# Changing a minibinder against RNase H

Target, RNase H from Lactobacillales: MIRLYVDASTKGNPGPCGVGIVILKDQEQLQISQPLVHNYTNHEAEFIALITGLNILLEHHWENEWVSIHSDSKIVVQSIEKQYTKKPEFQKLLKGALQQLQKFPLHSLTWIPEKQNQGADHLARQALQKRLKE

Starting binder, 74 residues: QILEILYRRLAIAVKRYNKAERAYDKYDDPETRRAFDYAARNLKRAYRLLLRNMSDEEDRRELQRFFNRVYPRV

The site spans the target's strand residues Arg3, Lys25, Ser68 and Leu106 to Thr110, loop residues Met1, Glu63 to Trp66 and Pro105, and helical Lys103. All structures and binding effects are computed, not measured, and may be mistaken. Each variant changes the binder and is compared with the parent, the best design so far.

## Helices 1 and 3

Does L10W in helix 1, with E62L in helix 3, raise binding?

Result: It doesn't; predicted binding falls. Neither parent nor variant settles into a reliable pose, so contacts cannot say why.

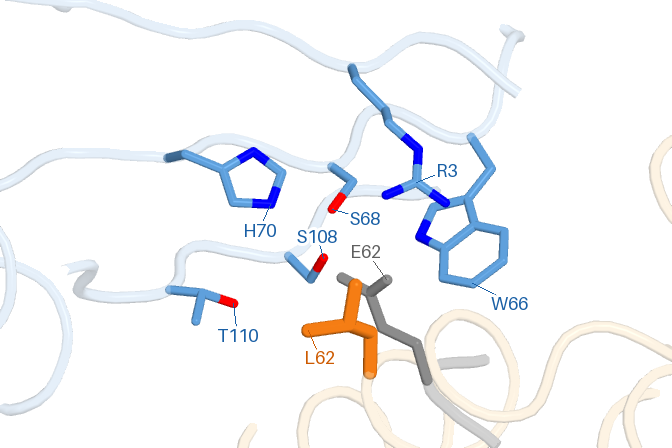
E62L near target Arg3, Ser68 and Ser108, with the old side chain gray, the new orange and target residues blue. In every panel, a dashed line is a polar contact in that particular model; the description keeps to bonds found in a majority of the models.

Does R8E in helix 1, with E62R, affect binding?

Result: It seems to: modelled binding weakens. Both changes reverse a charge, but the pose remains too uncertain to blame either.

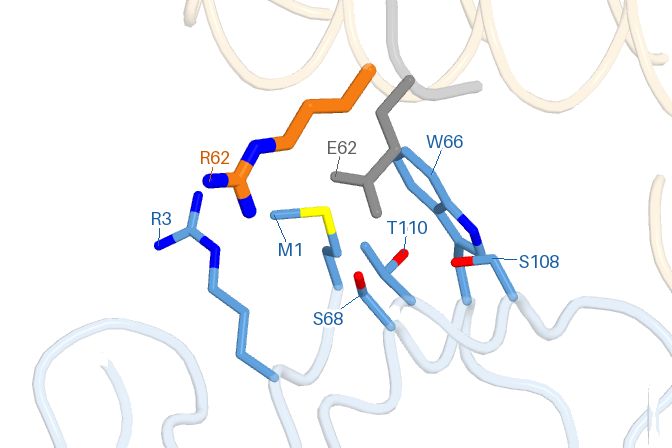
E62R near target Arg3, Trp66 and Ser108.

How do L63V and V70Q, both in helix 3, change binding?

Result: They boost predicted binding, and both carry forward. A credible pose emerges, with the compact, hydrophobic Val63 against target Trp66 and Gln70 making no lasting contact. Val63 is the likelier contributor, though neither is tested alone.

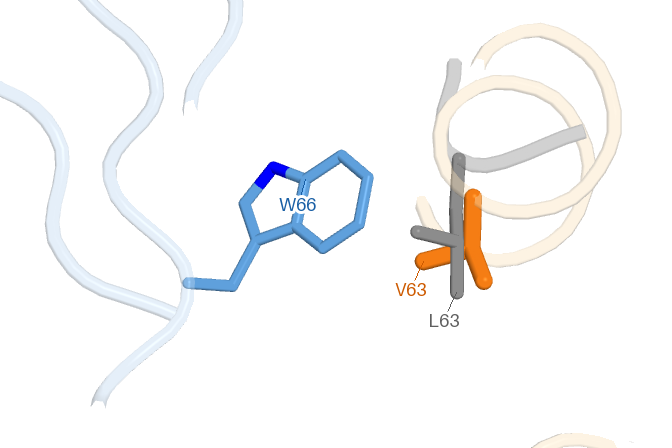
L63V beside target Trp66.

Should I expect R8S to leave binding intact, or change it?

Result: Leave it about intact, the prediction says, and the parent stays. Arg8 only grazes target Asn64 and Glu65, and serine still grazes Asn64, so little seems at stake.

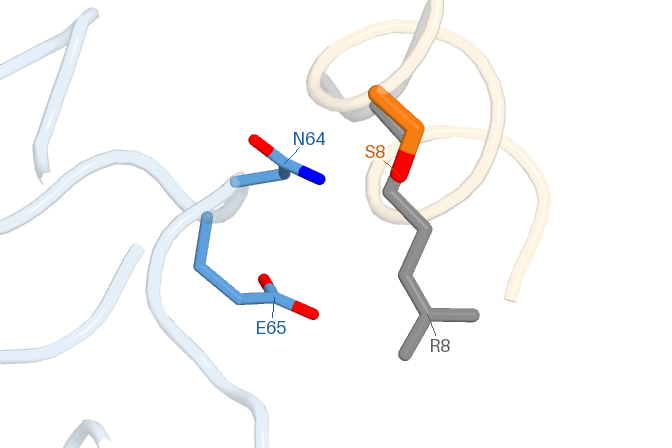
R8S beside target Asn64 and Glu65.

What do L10I and V63Y do to recognition of the target?

Result: Predicted recognition suffers. In the parent, Leu10 rests on target Leu106 and Val63 on target Trp66; the variant has no dependable pose. Tyrosine may be too bulky, or isoleucine wrongly shaped.

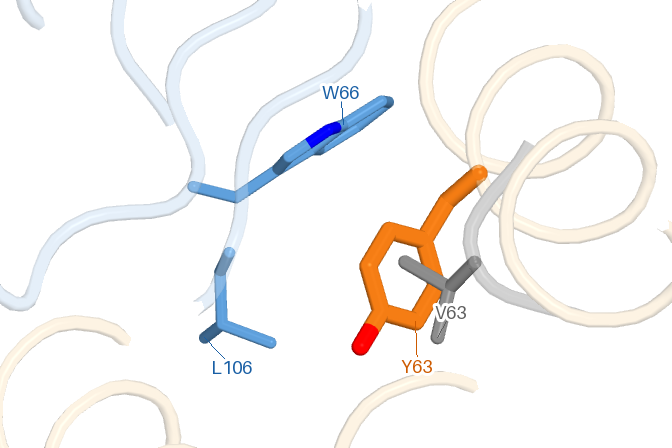
V63Y near target Trp66 and Leu106.

## The strand and neighbouring loops

Does F66H in helix 3 raise binding?

Result: It does, greatly, in the model, and the change is kept. Phe66 lies on target Trp66 and Leu106. Histidine keeps Trp66, meets Ser108 and hydrogen-bonds to the target's His107 backbone. A ring that is also polar seems to suit this spot. Binder Tyr7 also gains a hydrogen bond to the target's Met1 backbone and packing on Glu65.

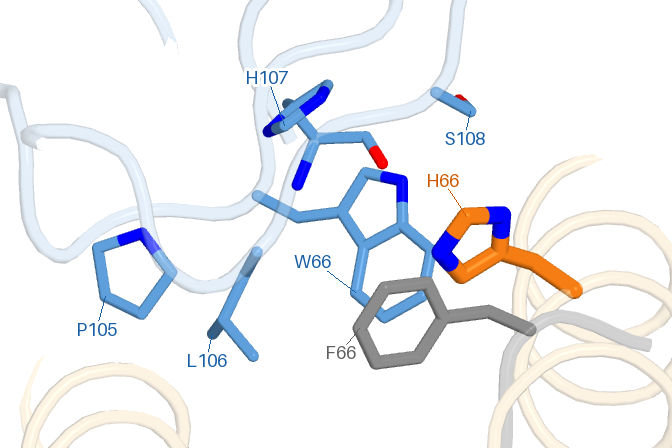
F66H among target Trp66, Leu106, His107 and Ser108.

Do K15R in helix 1, L43A in helix 2 and D59E in helix 3 affect binding?

Result: They seem to: predicted binding improves greatly, and all three carry forward. Arg15 keeps lysine's hydrogen bond to target Asn64 and packing on Pro105, while its broader charged tip adds a bond to the Lys103 backbone. Glu59, like aspartate, touches target Met1 and salt-bridges Arg3. Position 43 stays off the interface.

Elsewhere, binder Phe67 gains target Trp66 and Leu106, and binder Tyr71 bonds to the target's Pro105 backbone. Binder Tyr7 loses its recent gains, and binder Ala11 leaves target Pro105. No single change can be credited.

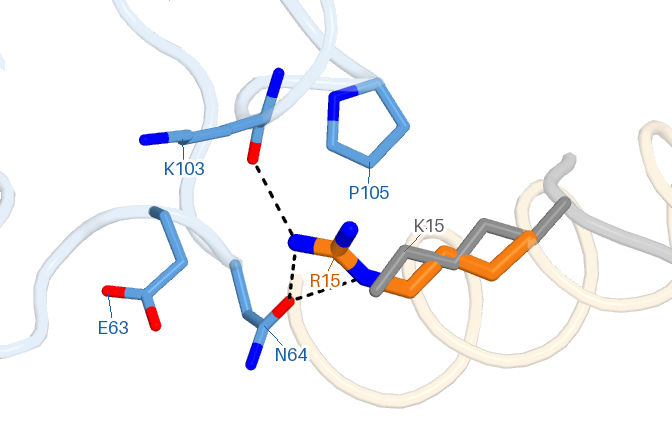
K15R among target Asn64, Lys103 and Pro105.

How does R8A change binding?

Result: It erodes predicted binding. Both side chains merely brush target Asn64, which leaves the drop unexplained. Binder Glu4 does approach the like-charged target Asp26, a possible source of repulsion.

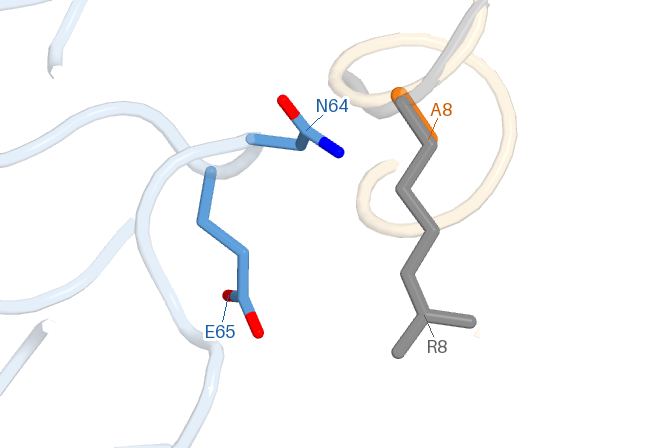
R8A beside target Asn64 and Glu65.

Will V14A in helix 1, with Y38R in helix 2, leave binding intact?

Result: No, modelled binding changes much for the worse. Val14 presses on target Pro105, whereas the shorter alanine only skims Pro105 and Leu106. Binder Glu59 also loses its salt bridge to target Arg3. Position 38 has no stable target contact either way.

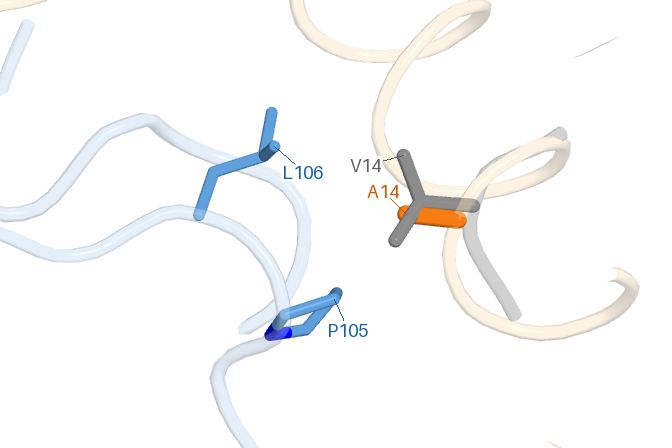
V14A beside target Pro105 and Leu106.

## The helix 3 face

What does E62N do to recognition?

Result: Predicted recognition suffers badly. Glu62 salt-bridges target Arg3 and hydrogen-bonds to Ser68 and Ser108; with asparagine, no reliable pose remains. Shorter and uncharged, asparagine probably cannot sustain that network.

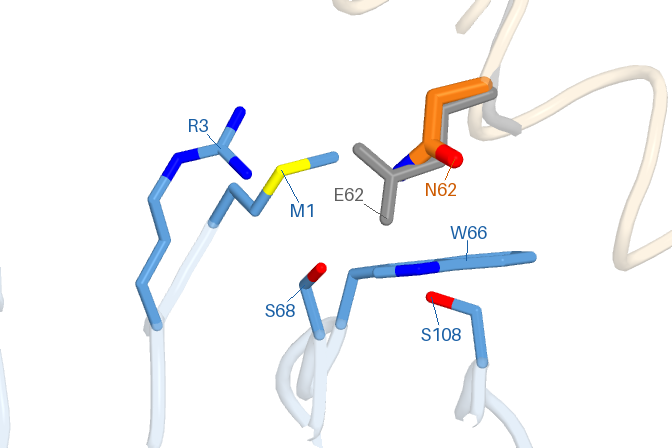
E62N laid onto the parent's pose, near target Arg3, Ser68 and Ser108.

Do E59D, V63L and H66Q together raise binding?

Result: They don't; they lower it sharply in the model. Asp59 still meets target Met1 and Arg3, Gln66 keeps target Trp66 and Ser108, and Leu63 adds target Met1 to Trp66. However, binder Tyr7 loses target Met1 and binder Phe67 loses target Leu106. The larger leucine or the missing ring may unsettle nearby packing.

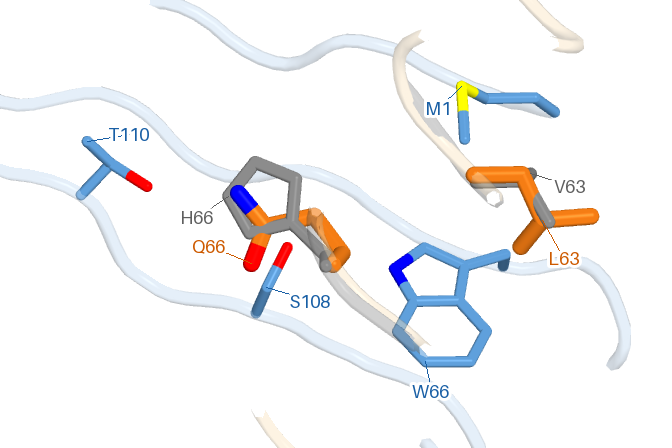
H66Q and V63L near target Met1, Trp66 and Ser108, with the old binder laid onto the new pose.

## Helix 1 and its helix 3 neighbours

Do L10I and R15G, with F67H in helix 3, affect binding?

Result: They seem to: computed binding weakens severely, and the pose becomes uncertain. Glycine cannot replace Arg15's bonds to target Asn64 and Lys103, and tends to loosen helices. The other changes may disturb Leu10's packing on target Leu106 and Phe67's on target Trp66 and Leu106.

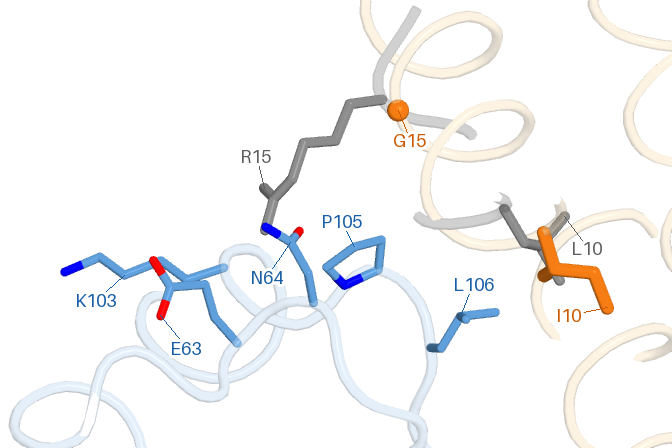
R15G and L10I near target Asn64, Lys103, Pro105 and Leu106.

How do Y7F, L10A and F67S change binding?

Result: They erode predicted binding heavily, leaving no trustworthy pose. All three parent residues touch target Leu106; Tyr7 and Phe67 also cover target Trp66, and Tyr7 reaches Met1. Alanine and serine probably strip away too much hydrophobic surface, though Y7F's share is unknown.

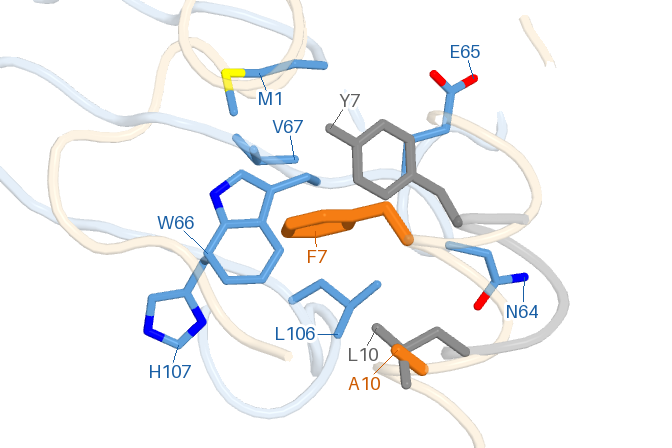
Y7F and L10A laid onto the parent's pose, near target Met1, Trp66 and Leu106.

Should I expect Y7R, E59M and H66S to leave binding intact?

Result: Expect a large change for the worse. Arg7 salt-bridges target Glu65 and bonds to the Asn64 backbone, but gives up tyrosine's packing on Met1, Trp66 and Leu106. Neutral Met59 keeps target Met1 without the Arg3 salt bridge, Ser66 keeps only target Trp66, and binder Phe67 leaves target Leu106. The new polar contacts apparently cannot repay these losses.

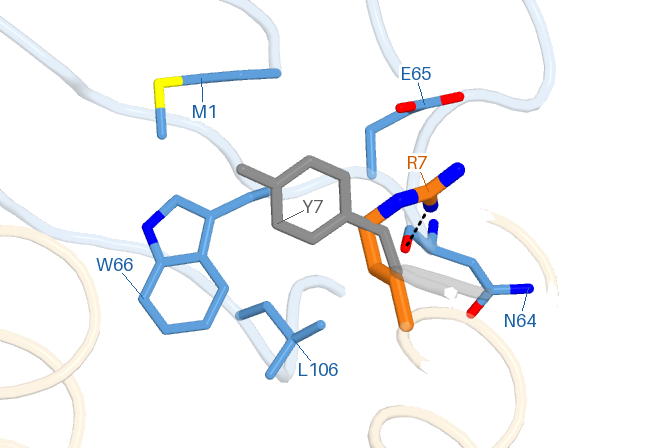
Y7R among target Met1, Asn64, Glu65, Trp66 and Leu106.

What do R8S and V14A, with R45A in helix 2, do to recognition?

Result: Modelled recognition suffers greatly. Position 8 still skims target Asn64, and position 45 stays clear of the target. Ala14 scarcely reaches target Pro105, and binder Glu59 again loses its bridge to target Arg3.

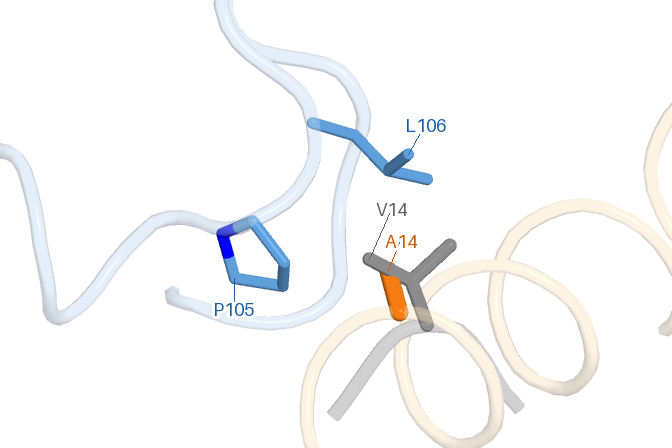
V14A near target Pro105 and Leu106.

Do Y7I and R15V raise binding?

Result: They don't; predicted binding drops steeply. Ile7 contacts target Glu65 and Trp66 but loses Met1 and Leu106. Val15 keeps target Pro105 but cannot make arginine's hydrogen bonds. Binder Glu4 also nears target Asp26. Both replacements seem too short for their jobs.

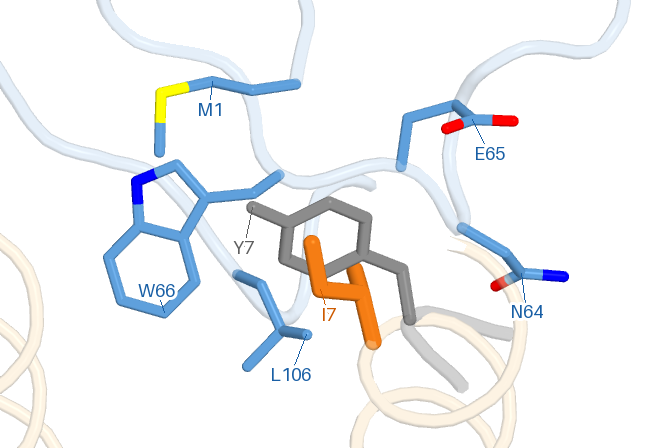
Y7I among target Met1, Glu65, Trp66 and Leu106.

Does V14A alone affect binding?

Result: It seems to: predicted binding weakens greatly. Packing on target Pro105 fades to a graze, and binder Glu59 loses target Arg3; a new salt bridge from binder Arg8 to target Glu65 does not compensate. This change could account for both earlier losses involving it. Valine may brace the whole pose.

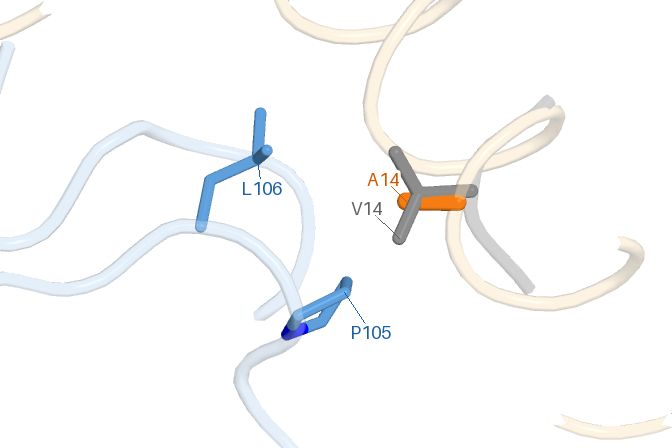
V14A next to target Pro105 and Leu106.

## The whole interface

The best design carries K15R, L43A, D59E, L63V, F66H and V70Q. It has a confidently modelled interface and far better predicted binding than the start.

Final binder: QILEILYRRLAIAVRRYNKAERAYDKYDDPETRRAFDYAARNAKRAYRLLLRNMSDEEERREVQRHFNRQYPRV

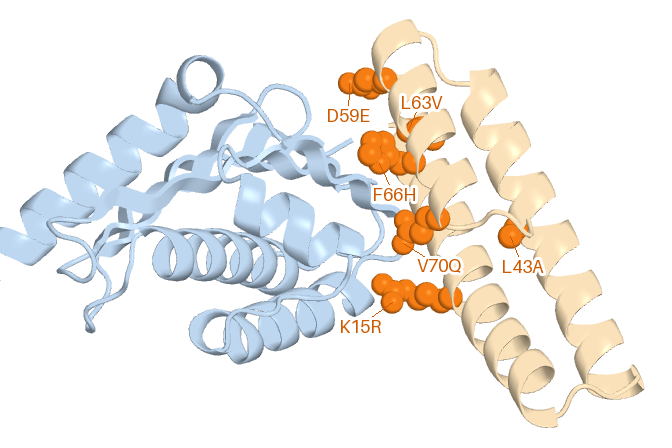
The final complex, with the target pale blue, the binder pale orange and side chains that differ from the start as orange spheres.

The predictions favor hydrophobic cover for the target's Trp66, Pro105 and Leu106, supplied by binder Tyr7, Leu10, Ala11, Val14, a compact Val63 and Phe67. At binder position 66, beside target Trp66 and Ser108, they prefer histidine's polar ring to phenylalanine, although its backbone hydrogen bond is absent from the final model.

Around that patch, they favor binder Glu59 and Glu62 facing target Arg3, with Glu62 also bonding to target Ser68 and Ser108. A long hydrogen-bond donor, binder Arg15, reaches target Asn64 and the Lys103 backbone. Binder Tyr71 bonds to the target's Pro105 backbone, and binder Glu4 pairs with target Lys25 despite the nearby acidic Glu65.

The clearest things to avoid, each tested alone, are shrinking binder Val14 to alanine and replacing Glu62 with asparagine. Less certainly, the predictions discourage enlarging Val63, shortening Arg15 or giving up the rings at binder positions 7, 66 and 67.